# A nanobody at the strand edge of a GIY-YIG domain

A leucine on one of the target's strands sits at the centre of this binding site, where the starting nanobody's CDR2 and CDR3 loops converged. Helices flank it, offering hydrophobic patches and acidic side chains. The target is a bacterial GIY-YIG domain-containing protein, and the sequence may cover just one domain of it.

Target sequence: MGSNPTGVTMQGGTLYILQSQETKKFYVGSTVDLERRLADHKRGNTRTTRIHIPWFLVYTEMFASLKEARTRERQIKKWKSHLRVAEMIDCSAGRAAPTL

Starting nanobody: QVQLQESGGGLVQAGGSLKLSCTASGLTSSLNVMGWFRQIARKKREFVASIIIKYKQENYLDSVKGRFIISRDDAKNTLYLQMNSLKPEDTAVYYCAANSGGAFRFEARRFQYWGQGTQVTVSS

Co-folded model of the target and the binder:
């Protein structure tokens, strides 16, 4: 938890997805500092991504808080579906400019 | 709107090196990914290398890994491709490409912005 009601600056959270080049499997995670977390993956500090290297960042979503990013992570993990994850990423890539 | 302009292509002998440049202009702060593709005659554009700008993650086609180095100068909005140990099969038109979306795929259809291309010819 990164929240502090005493006025300390809170960091947002990032949902991210890695894909193994070898196996095409996805790894879904969330963090307050994606740059540091990606370095941890590269150094082999995360058991799940220590095998089937290299892993590449293929998707991010940014949230106002880590709690929200963790909720999104759990939602995506509950799909238990490589196809559904791939479709979500594909729908976010190569789309026409958003209508806002 | 982003405009991309490549330079640095040319004729080089096998084993030689070239450095490609790609300068981005316009709404460049919206870009998340820049990369290089190449087109060998009568084939689809092939992914060569990319960099995720914020996270500095480099991705390479297996056949160029260890020989090609992608880099970016943030102040100049310029992407580079250092191509070393060139082989005749590297002969192609090389394109700079960019994307502003949150998904980091390396299929050509996923990239929104493209340069005009620069010819690289590697003689044996």
């Amino acid at each position: 938890m990164g929240s502090n009601p005493t006025g300390v600056t809170m960091q947002g959270g990032t949902l991210y997805i890695l894909q193994s080049q070898e196996t095409k499997k996805f790894y879904v995670g969330s963090t307050v500092d994606l740059e540091r977390r990606l370095a941890d993956h590269k150094r082999g500090n995360t058991r799940t991504t220590r095998i089937h290297i290299p892993w590449f960042l293929v998707y991010t979503e940014m949230f106002a808080s880590l709690k929200e990013a963790r909720t999104r992570e759990r939602q995506i993990k509950k799909w238990k579906s490589h196809l559904r994850v791939a479709e979500m990423i594909d729908c976010s890539a190569g789309r026409a400019a958003p209508t806002l | 709107q982003v405009q991309l302009q490549e330079s640095g292509g040319g004729l080089v002998q096998a084993g030689g090196s070239l450095k490609l440049s790609c300068t981005a202009s316009g709404l460049t702060s919206s870009l998340n990914v820049m990369g290089w593709f190449r087109q060998i005659a009568r084939k689809k554009r092939e992914f060569v290398a990319s960099i995720i700008i914020k996270y500095k993650q480099e991705n390479y086609l297996d056949s160029v890994k260890g020989r090609f180095i992608i880099s970016r100068d943030d102040a100049k909005n310029t992407l580079y491709l250092q191509m070393n140990s060139l082989k005749p099969e590297d002969t192609a038109v090389y394109y700079c490409a960019a994307n502003s979306g949150g998904a980091f795929r390396f299929e050509a259809r996923r990239f929104q912005y493209w340069g005009q291309g620069t010819q690289v010819t590697v003689s044996s």

Every structure and effect described here was computed, and none was measured. Numbering runs sequentially along each chain rather than following an antibody scheme. Target residues are labelled as such, and all others belong to the nanobody. Each variant was built on, and compared with, the current lead, meaning the best design up to that point.

## CDR3 along the target's strand and helix

R105K altered a CDR3 arginine that hydrogen-bonded to target Gln19, packed against target Ile89 and formed a salt bridge with target Asp90. Predicted affinity was essentially unchanged, and the starting design remained the current lead. Lysine kept only the Ile89 contact, suggesting that the arginine's polar interactions added little.

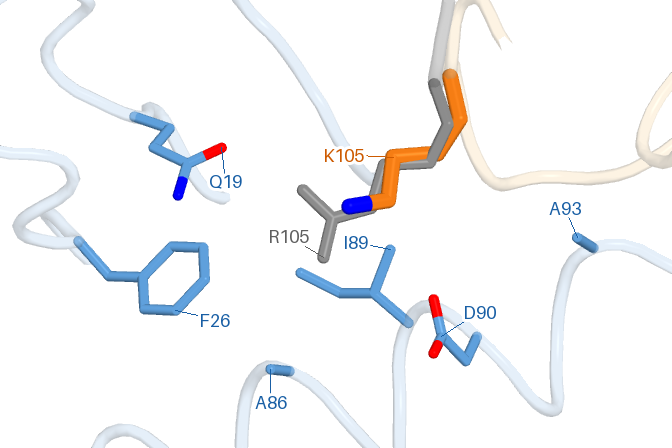
R105K near target Gln19, Ile89 and Asp90, with the old side chain gray, the new one orange and target residues blue. Throughout, dashed lines are the polar contacts of just the one model drawn; the description keeps to bonds found in a majority of the models.

In F104V/R110N, the original Phe104 lay along target residues Leu57 to Thr60, pairing its backbone with that of target Val58. Arg110 touched target Ala93 and held target Asp90 through packing, a salt bridge and a hydrogen bond to its backbone. The variant was a poorer predicted binder and had no reliable pose. Valine may cover too little of the strand, but the two changes were not separated.

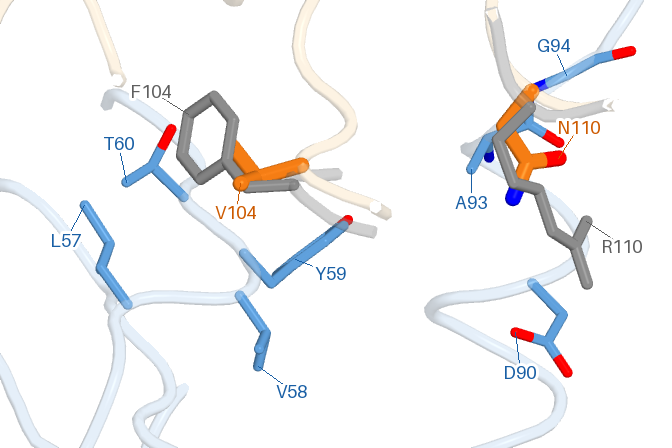
F104V/R110N laid onto the earlier pose, beside target Leu57 to Thr60, Asp90 and Ala93.

F104P/R105K replaced the same strand-covering phenylalanine along with the arginine beside target Ile89 and Asp90. The predicted loss was large, and the binding mode became uncertain. Since R105K alone had been neutral, proline was the likely cause: it lacks both the aromatic ring and the backbone NH used in strand pairing.

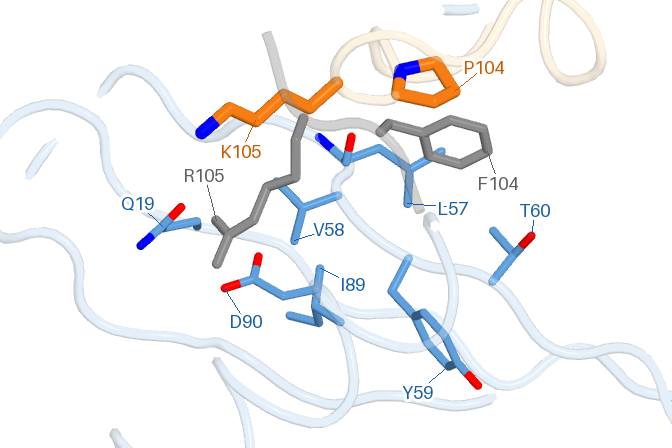
F104P/R105K with target Gln19, Leu57 to Thr60, Ile89 and Asp90.

## Both loops around the central leucine

Q57L/G102N changed both loops. In CDR2, Gln57 had packed against target Phe56 and Leu57 and hydrogen-bonded to the latter's backbone, while Gly102 in CDR3 had paired with the backbone of target Thr60. The combination was predicted to stabilize the complex and became the current lead.

The pose shifted, placing the nanobody's Leu57 against target Leu57 and Asn102 against target Ser92. Phe47 reached target Phe56, Tyr55 traded target Leu38 for packing and a hydrogen bond with target Thr60, and Arg110 lost some packing. A leucine plausibly suits this hydrophobic spot, though either change could have driven the gain.

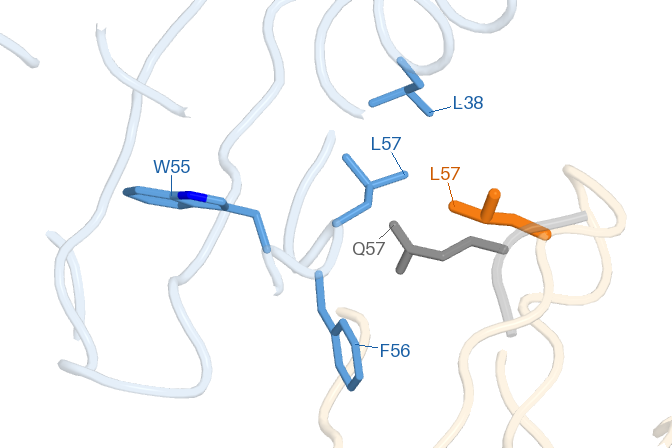
Q57L among target Leu38, Trp55, Phe56 and Leu57.

N102E/A103P replaced the asparagine resting on target Ser92 and the alanine touching target Ile89. Predicted affinity fell sharply, with no dependable placement of the nanobody. Either the added charge or proline's restricted backbone could have disturbed this closely fitted stretch of CDR3.

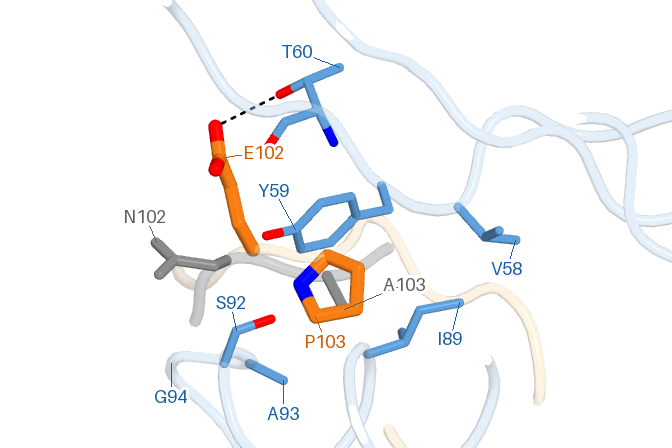
N102E/A103P near target Val58 to Thr60, Ile89, Ser92 and Ala93.

L57F enlarged the CDR2 leucine that touched target Leu57. The result was a predicted loss. The ring reached target Leu38, Lys42, Phe56 and Leu57, and Phe106 also met target Leu57, but Tyr55 lost target Thr60 and Ala103 lost target Ile89. The extra bulk seems to have won local contacts at the expense of the fit elsewhere.

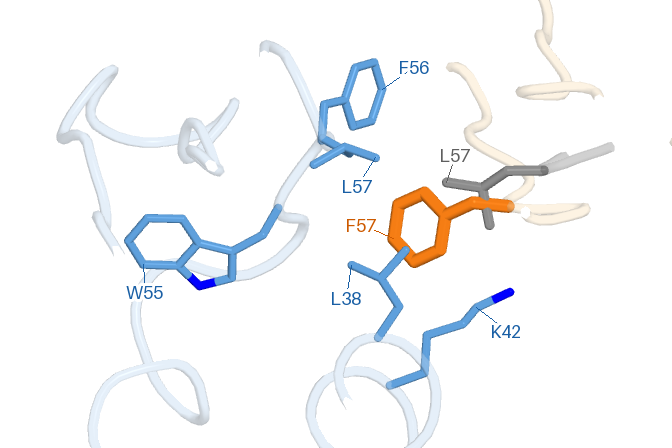
L57F with target Leu38, Lys42, Phe56 and Leu57.

## The rim and the aromatic side chains

E107L removed a CDR3 glutamate that only grazed target Gln19. The change was predicted to destabilize the complex severely, and no convincing pose emerged. So slight a contact does not explain the result, although the glutamate may have helped shape the loop.

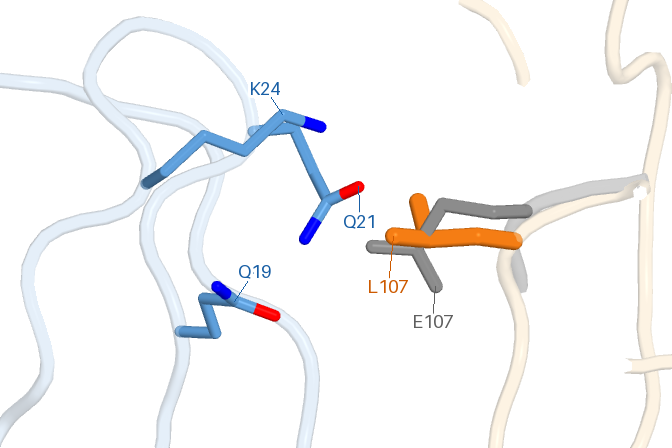
E107L laid onto the earlier pose, near target Gln19, Gln21 and Lys24.

Y55K exchanged the CDR2 tyrosine that packed against target Leu34, Leu57 and Thr60 and hydrogen-bonded to that threonine. This variant was a much poorer predicted binder, without a well-defined pose. A flexible, charged lysine is probably a poor substitute for a broad ring lying over leucines.

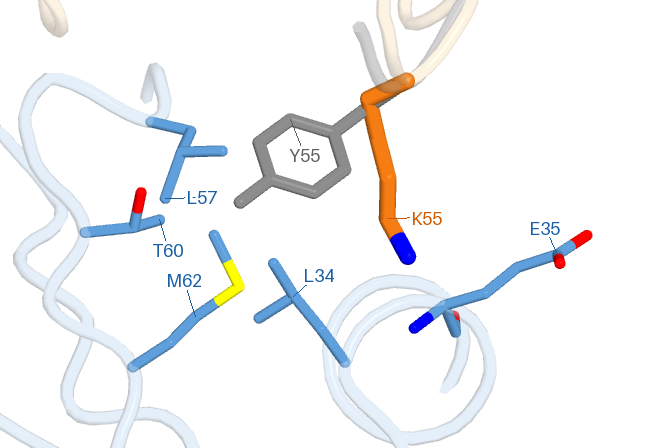
Y55K laid onto the earlier pose, with target Leu34, Glu35, Leu57 and Thr60.

N59I/F104W altered Asn59, a CDR2 contact with target Phe56, and Phe104, which covered target Leu57 to Tyr59 and paired with the backbone of target Val58. A large predicted loss followed, and the pose was unresolved. Tryptophan may be too bulky for this position, but the isoleucine could also be responsible.

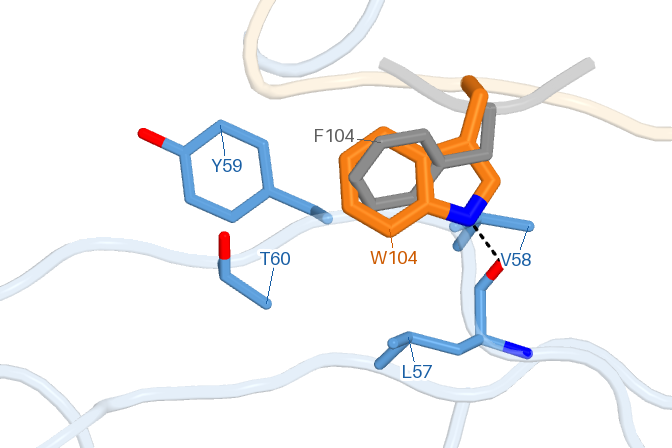
F104W beside target Leu57, Val58, Tyr59 and Thr60.

L57I/F104Y/R110N changed the leucine facing target Leu57, the phenylalanine on the strand and the arginine bridging to target Asp90. Predicted affinity rose, and all three changes were carried into the current lead.

In a shifted pose, Tyr104 kept the backbone pairing, packed along target Leu57 to Thr60 and hydrogen-bonded to that threonine. Asn102 bonded to the same threonine's backbone through both its own backbone and its side chain. Ile57 only brushed the target, Asn110 touched target Ala93, and Ala103 met target Ser92. Tyr55 lost target Thr60, and Phe47 lost target Phe56. Better hydrogen bonding along the strand is a plausible explanation, though no single change can be credited.

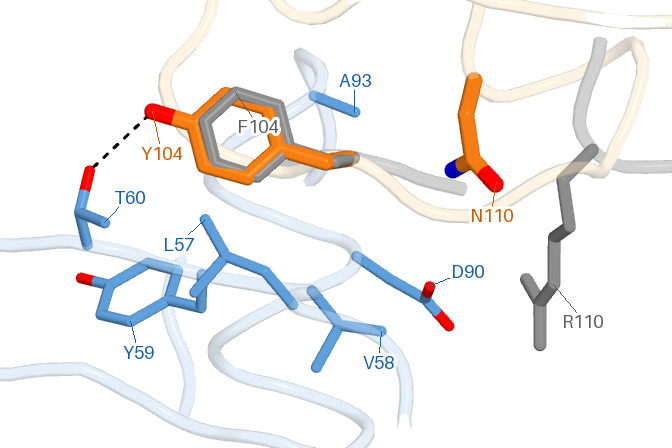
F104Y/R110N with target Leu57 to Thr60, Asp90 and Ala93.

## Around target Thr60 and the neighbouring leucines

Y55F/N102G/R105K involved Tyr55 on target Leu34 and Leu57, Asn102 on the backbone of target Thr60, and Arg105, which now touched target Val58 and Ile89 while bridging to target Asp90. Predicted affinity decreased steeply, and no trustworthy pose was found. R105K had been harmless earlier, so suspicion falls on the missing hydroxyl or amide, though the pose had since moved.

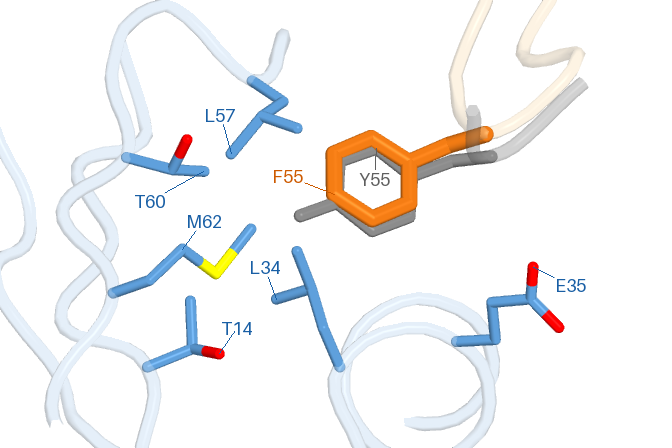
Y55F near target Leu34, Glu35, Leu57 and Thr60.

N102D changed only the asparagine bonded to the backbone of target Thr60. It was predicted to destabilize the complex greatly. The backbone pairing survived, but the side-chain hydrogen bond disappeared. Aspartate has nearly the same shape as asparagine yet cannot donate to a backbone carbonyl, and its charge may also be unwelcome near target Glu61.

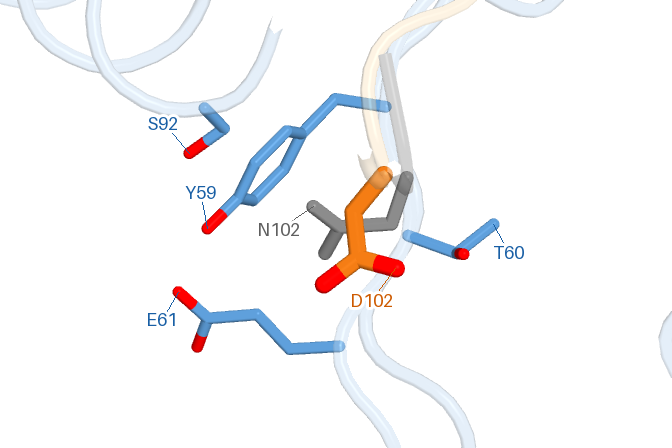
N102D with target Tyr59, Thr60, Glu61 and Ser92.

Y55S/N102K/R105K took away the ring over target Leu34 and Leu57, the amide at target Thr60 and the arginine at target Asp90. The variant was a far poorer predicted binder and could not be placed with confidence. Lost hydrophobic cover and a poorly fitting lysine at 102 could both have contributed.

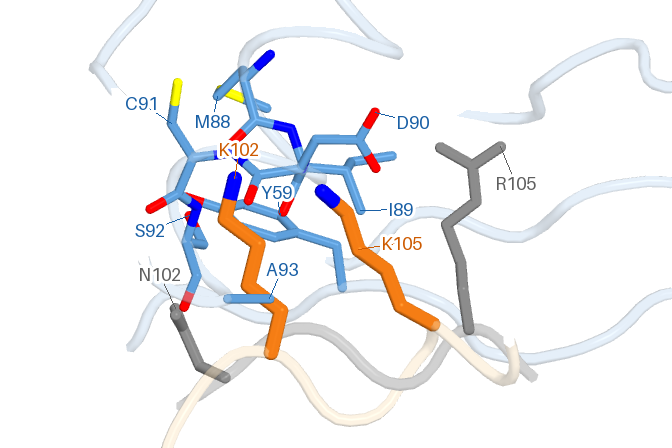
N102K/R105K laid onto the earlier pose, near target Tyr59, Ile89, Asp90 and Ser92.

N102G/R105I/F106L again replaced the asparagine at target Thr60 and the arginine at target Asp90, together with Phe106, which lay against target Phe56. Predicted affinity fell a long way. Gly102 retained the backbone pairing, Ile105 still touched target Val58 and Ile89, and Leu106 still met target Phe56. The asparagine's side-chain bond and the salt bridge were gone. Losing the amide fits the N102D result, but the other changes may share the blame.

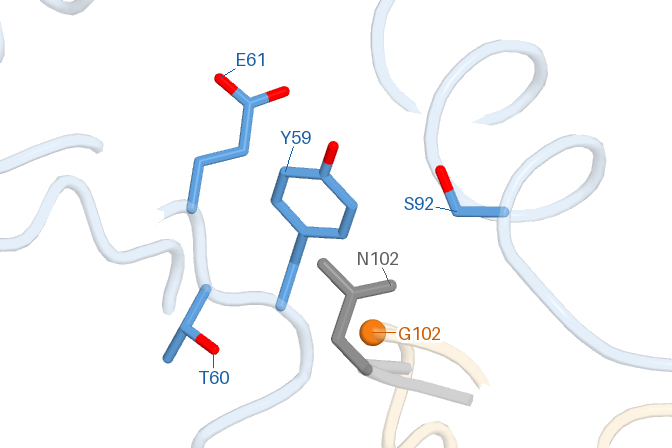
N102G with target Tyr59, Thr60, Glu61 and Ser92.

Y55V/Y104F changed two tyrosines, one over target Leu34 and Leu57 and the other lying along the strand and bonded to target Thr60. The pair brought a large predicted loss. Val55 touched target Leu34 and Glu35 but not target Leu57, while Phe104 kept its packing and backbone pairing but lacked the hydroxyl's bond. Ile57 gained target Leu38, and Arg105 lost target Val58. Both the smaller side chain at 55 and the missing hydroxyl at 104 may have mattered.

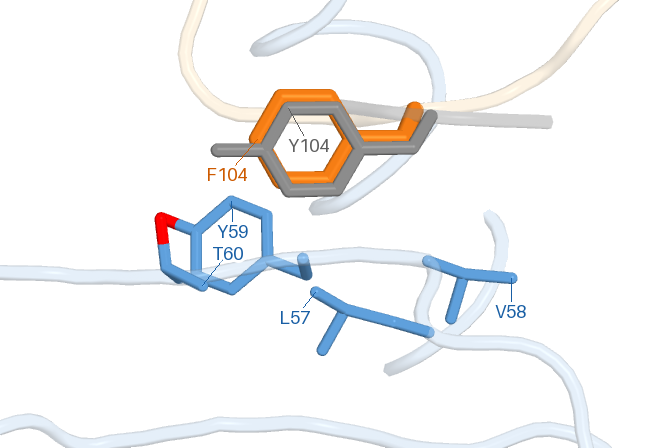
Y104F along target Leu57, Val58, Tyr59 and Thr60.

I52G removed the CDR2 side chain that had touched target Leu57 from the start. Predicted affinity decreased drastically, leaving no credible pose. Glycine probably opened a gap beside the central leucine and may also have loosened the loop.

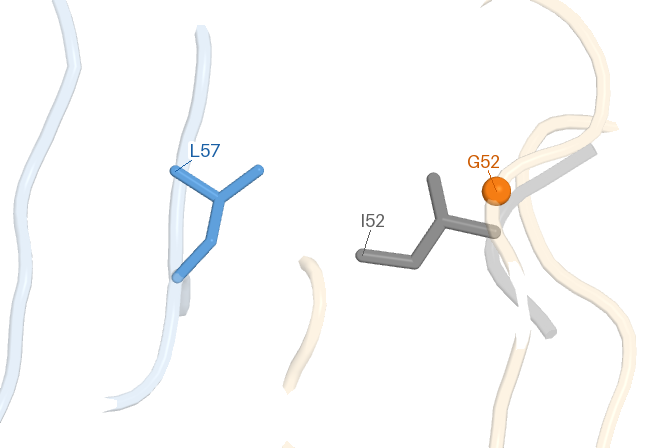
I52G beside target Leu57.

## The helix face and the loop flanks

R105L replaced the arginine that packed against target Val58 and Ile89 and formed a salt bridge with target Asp90. This gave a predicted gain, and the variant became the current lead. Leucine kept both hydrophobic contacts without the salt bridge. Ile57 settled against target Leu57, while Asn59 left target Phe56. Together with the neutral R105K, this suggests that nonpolar packing matters more here than charge pairing.

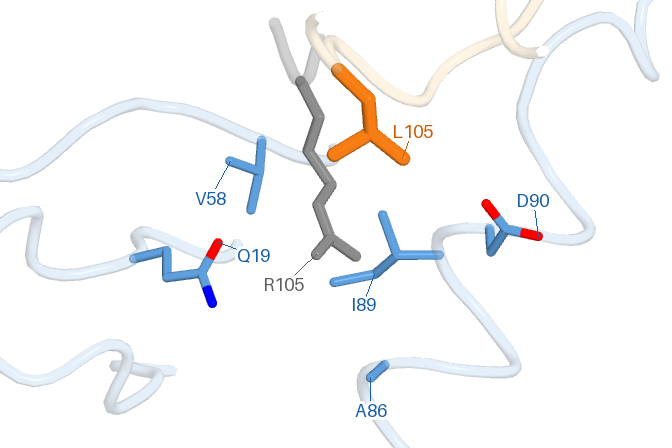
R105L with target Gln19, Val58, Ile89 and Asp90.

S100T added a methyl group to a CDR3 serine that had no persistent contact with the target. Predicted affinity held steady, and the serine was kept. Threonine found no lasting partner either, consistent with a side chain that contributes little, and the loss of Ile57's packing against target Leu57 carried no evident cost.

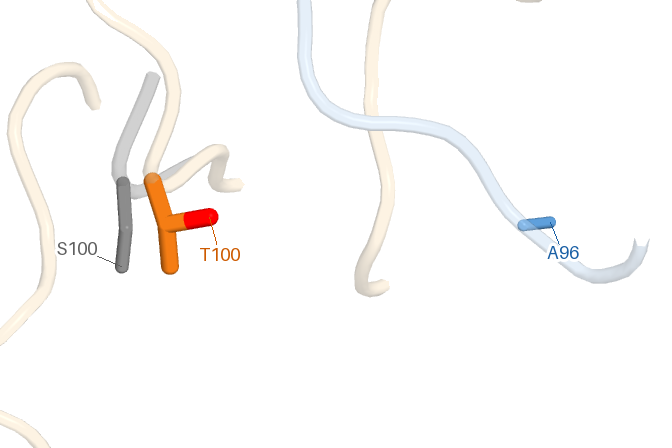
S100T near target Ala96.

V33E/I57L combined a change in CDR1, where Val33 made no lasting target contact, with a return to leucine opposite target Leu57. The variant was a better predicted binder, and both changes were kept. Glu33 also stayed clear of the target, while the new leucine packed against target Leu57. Tyr55 regained target Leu38, and Ser100 paired with the backbone of target Ala97. Ala103 lost target Ile89, and Asn110 lost target Asp90 and Ala93. Leucine may let CDR2 sit more comfortably, but an indirect effect of Glu33 cannot be excluded.

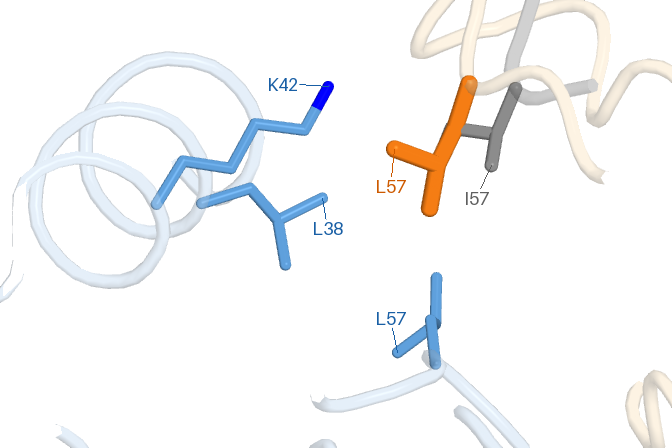
I57L among target Leu38, Lys42 and Leu57.

## The assembled interface

That variant was the best overall, carrying V33E/Q57L/G102N/F104Y/R105L/R110N relative to the start. It was a far better predicted binder than the starting nanobody, with a confidently modelled interface.

Final nanobody: QVQLQESGGGLVQAGGSLKLSCTASGLTSSLNEMGWFRQIARKKREFVASIIIKYKLENYLDSVKGRFIISRDDAKNTLYLQMNSLKPEDTAVYYCAANSGNAYLFEARNFQYWGQGTQVTVSS

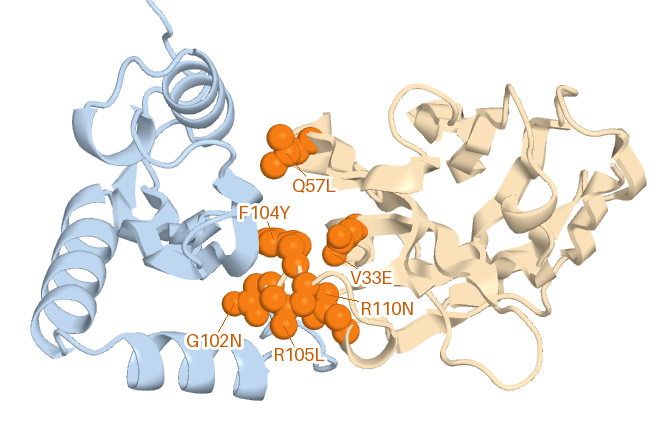
The whole final complex, with the target pale blue, the nanobody pale orange and side chains that differ from the start as orange spheres.

## What the target wants from a binder

The predictions favor hydrophobic cover around target Leu57, supplied by Ile52, Tyr55 and a leucine at binder position 57. Tyr55 also spreads over target Leu34, Glu35 and Leu38. Every variant that replaced it fared badly, although only lysine was tested alone.

Along the strand, they favor backbone pairing with target Val58 and Thr60, reinforced by side chains that can donate hydrogen bonds: asparagine at 102 and tyrosine at 104. Against target Ile89, leucine at 105 is preferred to arginine, even at the cost of a salt bridge. The final model still had a salt bridge to target Asp90, through Arg109. Lys54, Ala103, Phe106 and Gln112 completed the rim at target Met62, Ser92, Phe56 and Gly94, respectively.

The predictions argue against glycine at 52, lysine at 55, phenylalanine at 57, aspartate at 102 and leucine at 107. With less certainty, because they came alongside other changes, they also disfavor proline at 103 or 104 and valine or tryptophan at 104.